# Single-Residue Variants of a Nanobody against a MOSC Domain-Containing Protein

The target is a MOSC domain-containing protein from an unclassified *Nocardioides*, and the binder is a nanobody. Residues are numbered sequentially along each chain shown.

Target sequence: MPQFAFDIADVVDLGDDHEGITLIGPPIGTSGGLEIGDTLLVPTVEGDHTPCECVGFPLVDLGPERASWVRVSVGGVMLDEVLVGARATRQA

Starting nanobody: QVQLVESGGGVVQPGRSLRLSCAASGSVSSISVVGWYRQAPGKQRELVASIHIDRRKINYADSVKGRFTISRDNSKNTMYLQMNSLKPEDTAVYYCYAVVISTSGSGIKRNADYWGQGTQVTVSS

Backbone model:
């Protein structure tokens, strides 16, 4: 089965009360999901992928049209390092 | 908003050099990363070179190390890619790329990215 993935549409830092940075985007397919402690391979502006730990799932209101979008906070990458528009994939 | 305009592409023979320019305009003071990507027909877009401005870090794809040099001129808000020892494999559309960190009224910071329209580089004998 394909690994869980989503295309990164937005990257935000939600501030002091939230660990890590938050990746937002539509999921690819319907299989699997993300849990705290999972490793997400995050595309970077340096042309590689960085393994990042999923640390939270903040409640971000994206409206009804995007209710199914991924909202995941990750550690191990900086806000300006993430390549928006590229695909993040859960590592098995 | 940031607008990016590439120039300097063209057709050259293998072993020759080209210099690409990327002029940035608009809200340029918040640019955090600038760089060059390229996309050849039938291939995925790939990094060529990038500058992390605050970290003063320059990064190159392995395929261009030692041949390409990225630089910028802050007084002109312009980034350059000097491409030496060009090979047919360097043939691609080259895109200028910028990351801007914006802050909303609520203090939320966002990675906003901008891309140029691309400039064609063709290396052929």
């Amino acid at each position: 089965m394909p690994q869980f993935a989503f295309d990164i549409a937005d990257v935000v830092d939600l501030g002091d009360d939230h660990e890590g940075i938050t990746l937002i985007g539509p999921p690819i397919g319907t299989s699997g999901g993300l849990e705290i402690g999972d490793t997400l391979l995050v595309p970077t502006v340096e042309g590689d992928h960085t393994p990042c730990e999923c640390v939270g799932f903040p409640l971000v209101d994206l409206g009804p049209e995007r209710a199914s979008w991924v909202r995941v906070s990750v550690g191990g990458v900086m806000l300006d390092e993430v390549l928006v528009g590229a695909r993040a994939t859960r590592q098995a | 908003q940031v607008q990016l305009v590439e120039s300097g592409g063209g057709v050259v023979q293998p072993g020759r050099s080209l210099r690409l320019s990327c002029a940035a305009s608009g809200s340029v003071s918040s640019i955090s990363v600038v760089g060059w990507y390229r996309q050849a027909p039938g291939k995925q877009r790939e990094l060529v070179a990038s500058i992390h401005i605050d970290r003063r870090k320059i990064n190159y794809a392995d395929s261009v190390k030692g041949r390409f040099t990225i630089s910028r001129d802050n007084s002109k808000n312009t980034m350059y890619l000097q491409m030496n020892s060009l090979k047919p494999e360097d043939t691609a559309v080259y895109y200028c790329y910028a990351v801007v960190i914006s802050t909303s009224g609520s203090g939320i910071k966002r990675n906003a990215d901008y891309w140029g329209q691309g400039t064609q580089v063709t290396v052929s004998s």

The structures are predicted, and every change in binding is a computational model's score of those predicted interfaces, not a measurement.

## 1. I to V at position 108

In the I108V variant, the predicted interaction with the target is preserved, and the best design so far stays as it was. Position 108 lies in CDR3, where the isoleucine packs against V12, on a target strand, and L14, in the loop that follows. The valine keeps both contacts. A likely reason for the even result is that one nonpolar side chain replaces another only slightly larger, so the surface stays greasy on both sides.

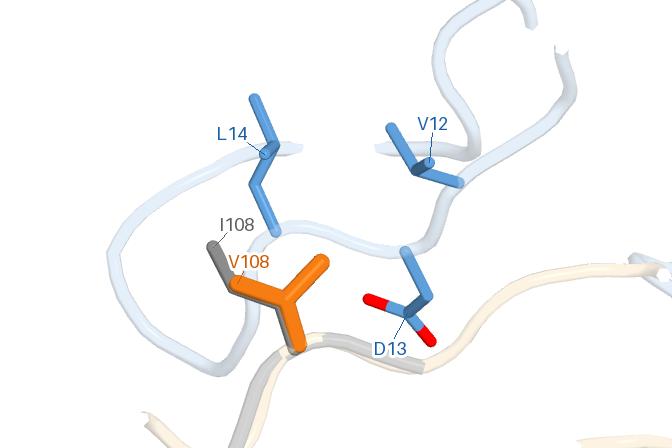
Close-up of the I108V swap, with the old side chain in gray, the new one in orange and target residues V12, D13 and L14 in blue. These views use one predicted model apiece and draw its polar contacts as dashes; the text goes by what most predictions agree on, which may be fewer bonds.

## 2. K to I at position 57

Bottom line on K57I: much poorer predicted binding, so the swap is not carried forward. K57 sits in CDR2 and forms a salt bridge with E46, in a loop of the target. With isoleucine there, the model no longer settles on a reliable placement of the binder, so no new contacts can be read. The probable cause is the loss of positive charge: isoleucine has nothing to offer an acidic partner.

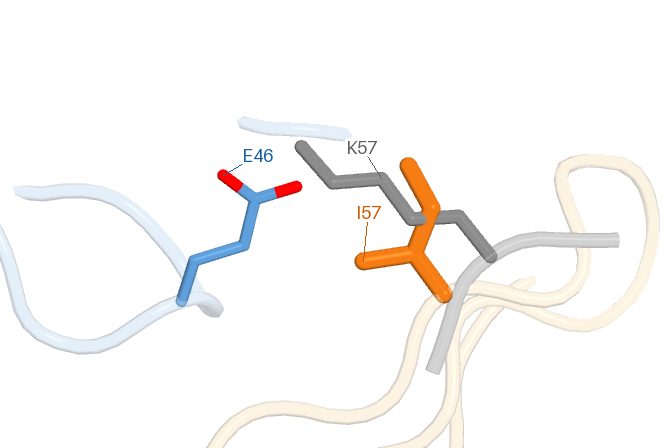
Close-up of the K57I swap, with target residue E46 drawn.

## 3. R to S at position 110

With R110S, the modelled association of the binder with the target seems to deteriorate badly, and the arginine is retained. In CDR3, R110 forms a salt bridge with D10 and packs on D10 and V12, all on a target strand. The serine only grazes D10, V11, V12 and L79. Elsewhere, the binder's D113 gains a hydrogen bond to the backbone of V84, while Y37 stops packing on L83. Serine is short and uncharged, which plausibly explains why it cannot replace what arginine does beside D10.

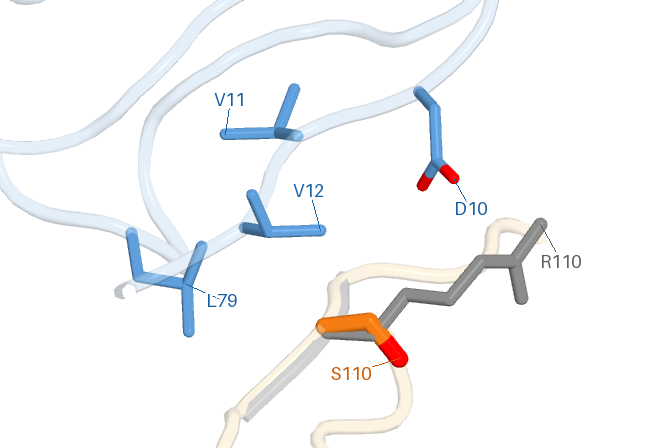
Close-up of the R110S swap, with target residues D10, V11, V12 and L79 drawn.

## 4. K to Y at position 109

Mutant K109Y; the predicted target binding is diminished, plainly though not drastically, and the swap is dropped. K109 is a CDR3 residue whose backbone hydrogen-bonds with the backbone of D13, and that bond survives the change. The differences appear next door: R110 no longer packs on D10, and N111 no longer packs on V84. The larger aromatic side chain may disturb these neighbors, although the contacts do not show how.

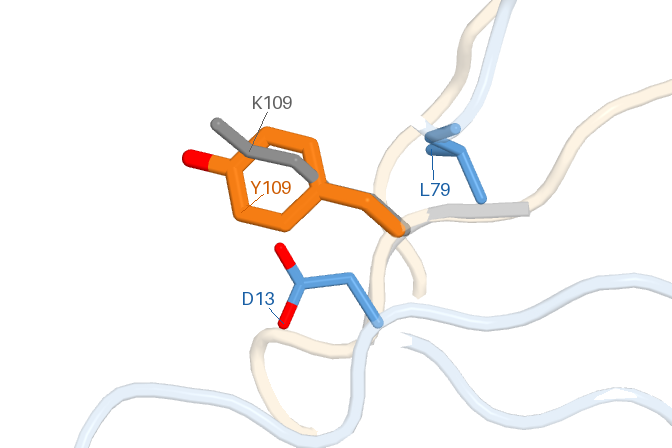
Close-up of the K109Y swap, with target residues D13 and L79 drawn.

## 5. R to K at position 110

The R110K variant is predicted to bind the target far worse, and the best design so far remains unchanged. This is again the CDR3 position that pairs with D10 and packs on V12. Lysine keeps the positive charge, yet the model finds no dependable pose for the complex. Charge alone therefore appears insufficient here. Arginine's larger, differently shaped charged group may matter, but without a trustworthy pose the contacts cannot confirm it.

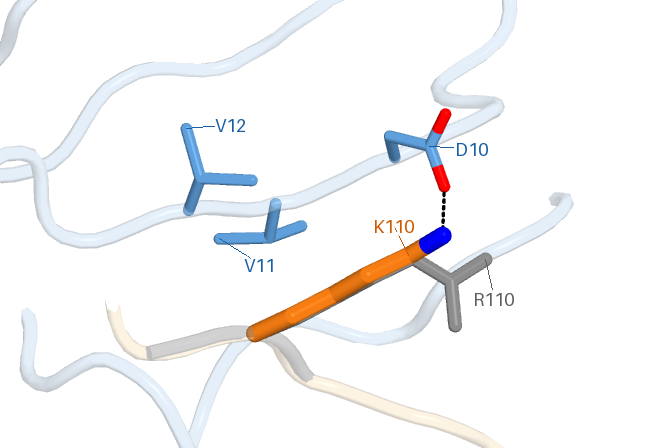
Close-up of the R110K swap, with target residues D10, V11 and V12 drawn.

## 6. R to L at position 55

The effect of R55L on target engagement is a large predicted reduction relative to the best design so far, which is kept. R55, in CDR2, forms a salt bridge with D80, on a helix of the target, and packs on M78 just before it. With leucine, the predicted placement becomes unreliable. Leucine could suit M78 but cannot pair with an acidic residue, so the lost charge is the likelier source of the damage.

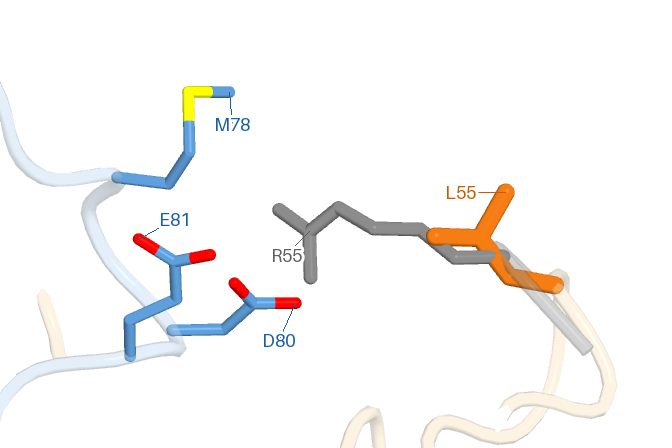
Close-up of the R55L swap, with the variant laid onto the earlier design's pose and target residues M78, D80 and E81 drawn.

## 7. R to F at position 55

In the R55F variant, the predicted interaction with the target is severely weakened, and R55 stays in place. The phenylalanine still packs on M78, but the salt bridge with D80 is gone. Away from the swap, D113 of the binder gains a hydrogen bond to the backbone of V84, and Y37 loses its packing on L83. Since the contact with M78 persists, the missing charge pairing with D80 is the more plausible explanation.

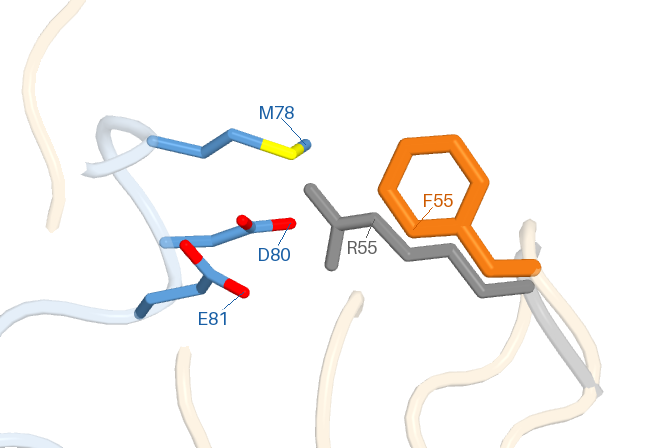
Close-up of the R55F swap, with target residues M78, D80 and E81 drawn.

## 8. V to A at position 33

Bottom line on V33A: far poorer predicted binding, and the valine is kept. V33 belongs to CDR1 and makes only light contact with V45 and D80 of the target. Alanine leaves the model without a reliable pose. The swap removes nonpolar bulk, which may leave a gap, but such slight contacts do not really account for so large a loss.

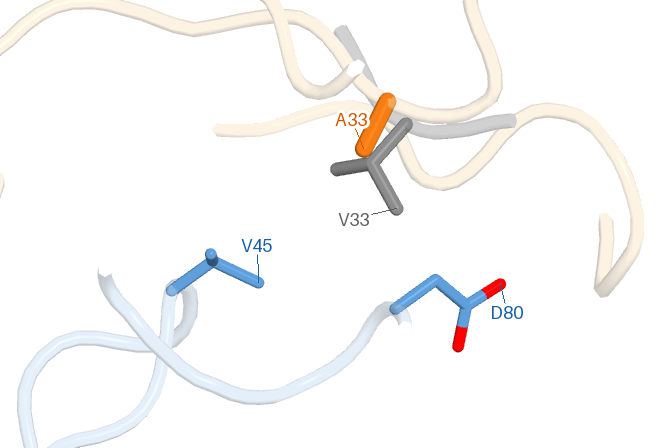
Close-up of the V33A swap, with target residues V45 and D80 drawn.

## 9. Y to R at position 97

With Y97R, the predicted association of the binder with the target seems to deteriorate, by a plain margin, and the swap is not adopted. Y97, in CDR3, packs on V45 and L83, two nonpolar residues in target loops. The arginine touches V45, V82, L83 and V84 only lightly. A charged side chain is probably a poor match for this nonpolar patch, where an aromatic ring can pack.

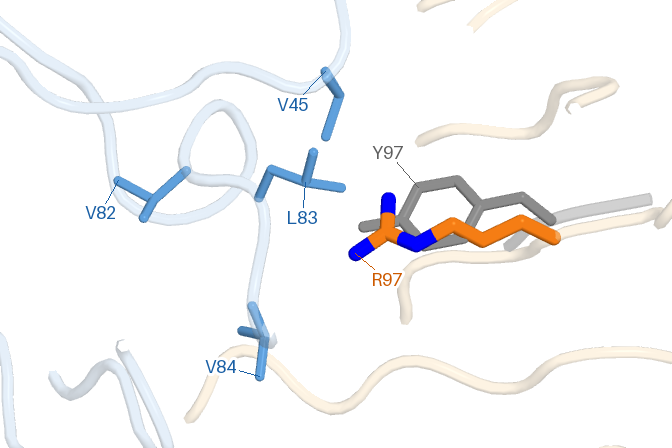
Close-up of the Y97R swap, with target residues V45, V82, L83 and V84 drawn.

## 10. R to D at position 55

Mutant R55D; the predicted target binding is greatly diminished, and the best design so far still carries R55. The aspartate holds no lasting contact with the target, so both the salt bridge with D80 and the packing on M78 disappear. N111, in CDR3, also stops packing on V84. The swap reverses the charge opposite D80, and two negative side chains would be expected to repel each other.

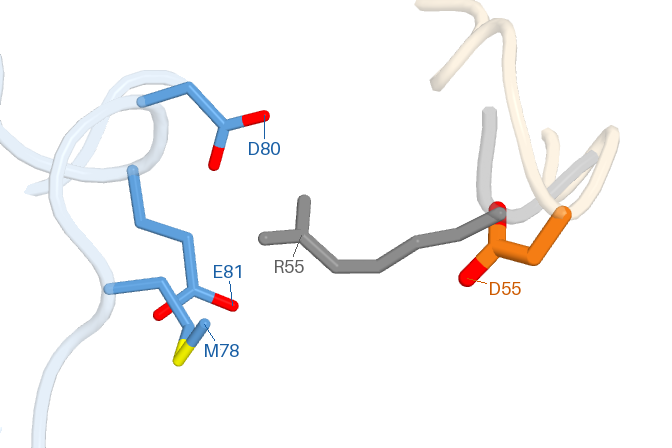
Close-up of the R55D swap, with target residues M78, D80 and E81 drawn.

## 11. N to S at position 59

The N59S variant is predicted to bind the target about as well as the best design so far, which is left as it was. N59, in CDR2, packs on E46; the smaller serine only brushes it. Nearby residues shift: R55 gives up M78 but packs on E81 and forms a salt bridge with it, and K57 now packs on E46. These gains may offset the weaker contact at position 59.

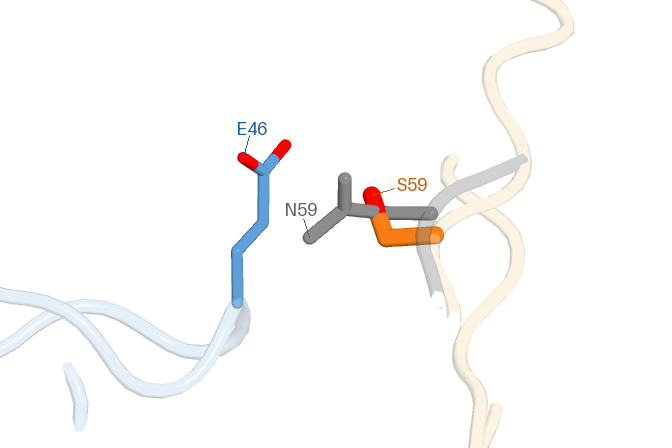
Close-up of the N59S swap, with target residue E46 drawn.

## 12. N to M at position 111

The effect of N111M on target engagement is a large predicted reduction relative to the best design so far, and the asparagine remains. N111 is a busy CDR3 residue. Its side chain hydrogen-bonds to the backbone of L79 and V82, its own backbone bonds with that of V11, and it packs on V11, L79 and V84. With methionine, no reliable pose emerges. Methionine's nonpolar side chain cannot replace the hydrogen bonds of the asparagine amide, a likely reason for the loss.

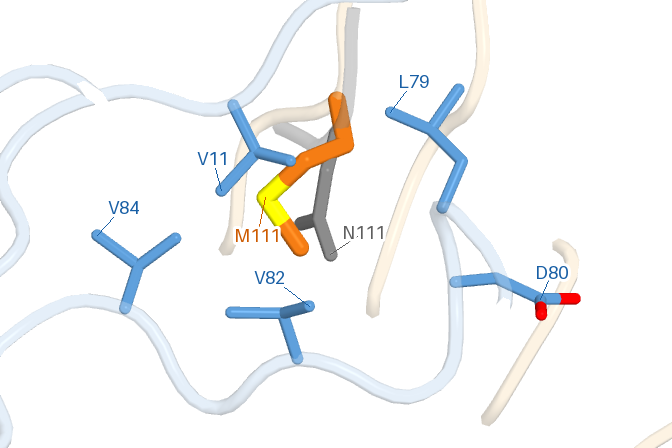
Close-up of the N111M swap, with target residues V11, L79, D80, V82 and V84 drawn.

## 13. H to F at position 52

In the H52F variant, the predicted interaction with the target is strengthened, and the swap is carried forward into a new best design. H52, in CDR2, has only faint contact with V45, E46, D80 and E81. The phenylalanine packs on all four. Its nonpolar ring plausibly gains by covering V45 and the carbon-rich parts of the acidic side chains, although it offers those residues no charge.

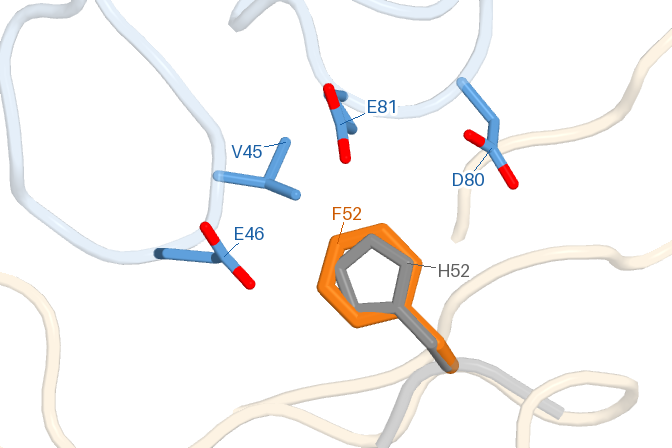
Close-up of the H52F swap, with target residues V45, E46, D80 and E81 drawn.

## 14. F to M at position 52

Bottom line on F52M: improved predicted binding, so methionine replaces phenylalanine in the best design so far. M52 packs on E46 and E81 but no longer on V45 or D80, while V33 in CDR1 now packs on V45. The direct contacts are fewer, so they do not explain the gain by themselves. Methionine is nonpolar like phenylalanine but more flexible, which may let the neighboring residues settle better.

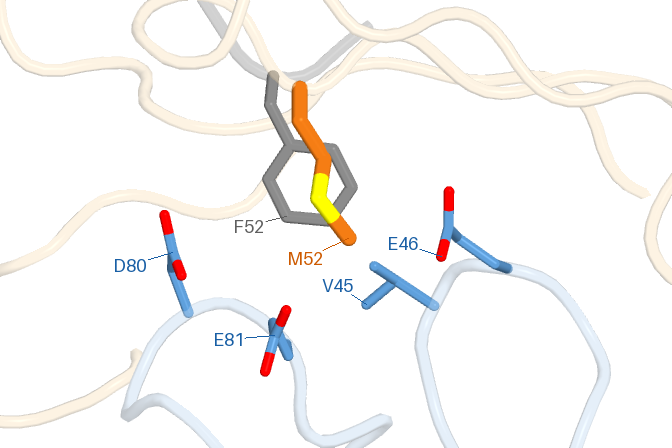
Close-up of the F52M swap, with target residues V45, E46, D80 and E81 drawn.

## 15. S to F at position 32

With S32F, the predicted association of the binder with the target seems to deteriorate sharply, and the best design so far keeps its serine. S32, in CDR1, hydrogen-bonds to D80 and packs on it. The phenylalanine barely reaches D80, V33 stops packing on the same residue, and I108 loses V12. A bulky side chain that cannot hydrogen-bond is probably a poor substitute for a small polar one beside an aspartate.

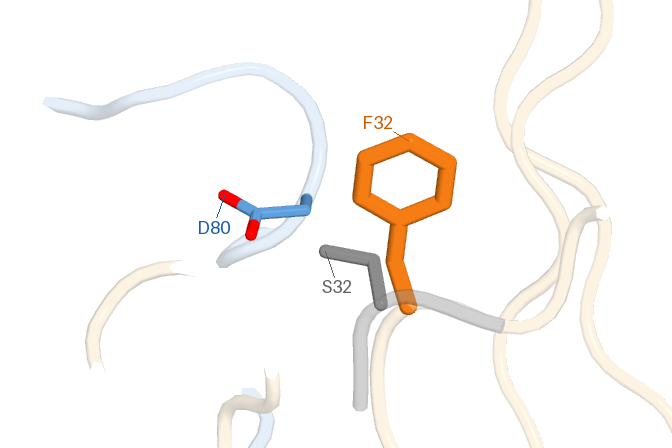
Close-up of the S32F swap, with target residue D80 drawn.

## 16. R to N at position 110

Mutant R110N; the predicted target binding is drastically diminished, and R110 is kept. In the best design so far this CDR3 arginine still pairs with D10. With asparagine, the model gives no dependable pose. Asparagine is polar but shorter and uncharged, so it cannot form the salt bridge, which likely contributes to the loss.

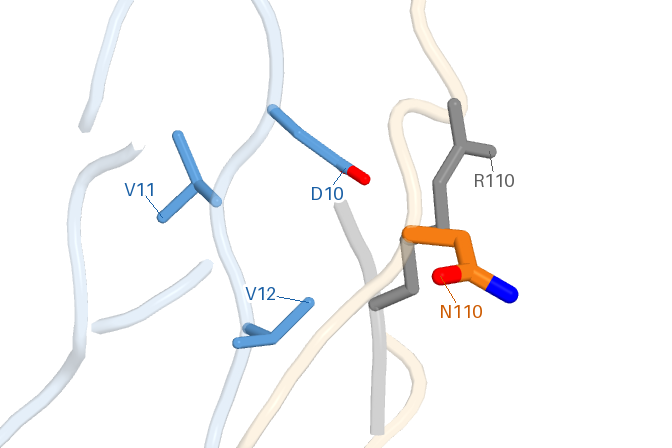
Close-up of the R110N swap, with the variant laid onto the earlier design's pose and target residues D10, V11 and V12 drawn.

## 17. D to L at position 113

The D113L variant is predicted to bind the target better, and it becomes the best design so far, alongside M52. D113, at the end of CDR3, packs on V84, and so does the leucine. Around it, Y37 gains a hydrogen bond to the backbone of G47, while L47 of the binder stops packing on G47 and N59 loses a hydrogen bond to the backbone of E46. A nonpolar side chain is a more natural partner for V84 than a charged one, which may explain the gain.

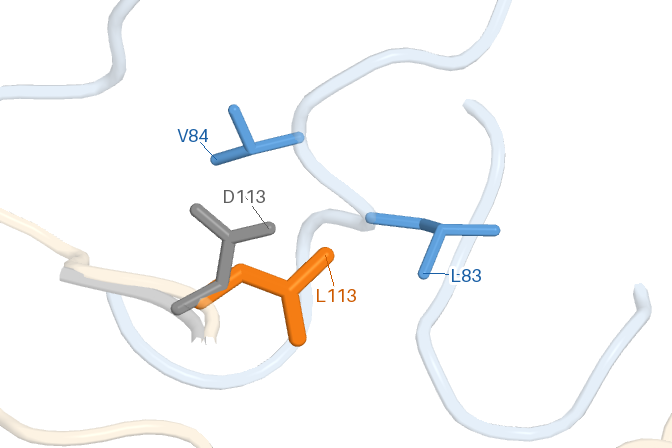
Close-up of the D113L swap, with target residues L83 and V84 drawn.

## 18. N to L at position 111

The effect of N111L on target engagement is a large predicted reduction relative to the best design so far, which stands. The binder moves to a different placement, where L111 packs on F4 and F57 and its backbone bonds with that of L34. S32 and V33 lose their packing on D80, and Y37 loses its hydrogen bond to the backbone of V45. Leucine, like methionine here, lacks the amide that bonds to L79 and V82, which may be why the original placement is not held.

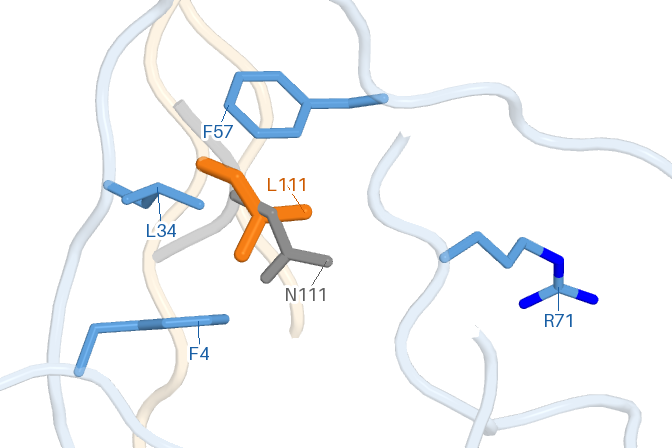
Close-up of the N111L swap, with the old binder laid onto the new pose and target residues F4, L34, F57 and R71 drawn.

## The final design

The overall best is the starting nanobody with H52M and D113L, and it is predicted to bind far better than the start.

Final nanobody: QVQLVESGGGVVQPGRSLRLSCAASGSVSSISVVGWYRQAPGKQRELVASIMIDRRKINYADSVKGRFTISRDNSKNTMYLQMNSLKPEDTAVYYCYAVVISTSGSGIKRNALYWGQGTQVTVSS

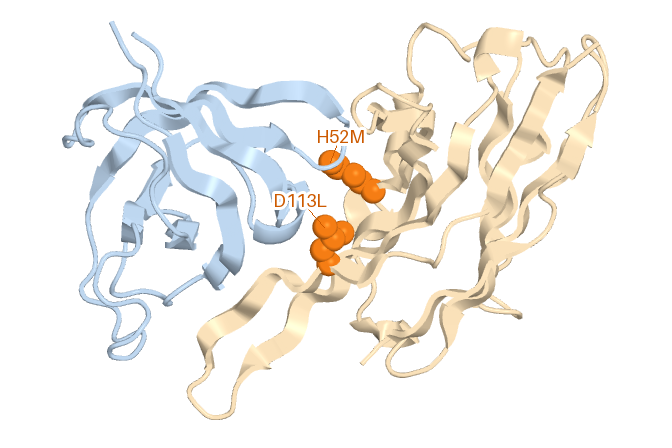
The whole final complex, with the target in pale blue, the binder in pale orange and the side chains that differ from the start shown as orange spheres.

## What this target wants from a binder

The predictions favor positive charge where the target is acidic. R55 faces D80, and leucine, phenylalanine and aspartate all fail there. K57 faces E46 and does not tolerate isoleucine. R110 faces D10, and because lysine fails along with serine and asparagine, arginine itself seems to be needed. At position 109, tyrosine is a poorer choice than lysine, for reasons that remain unclear.

Position 111 calls for asparagine, whose side chain bonds to the backbone of L79 and V82; nonpolar methionine and leucine are both predicted to cost a great deal. Position 32 favors a small polar residue beside D80, not a bulky aromatic one.

Nonpolar side chains pay off elsewhere. Position 52 improves with phenylalanine and again with methionine, and position 113 improves with leucine against V84. Position 108 accepts isoleucine or valine against V12 and L14. Y97 should stay aromatic rather than become charged, and V33 should not be trimmed to alanine, though its contacts explain little of that loss. Position 59 is more forgiving, since serine does about as well as asparagine.

What to avoid, on these predictions, is removing a charge that faces an acidic residue, placing a negative charge near D80, or giving up the asparagine at position 111 for a greasy side chain.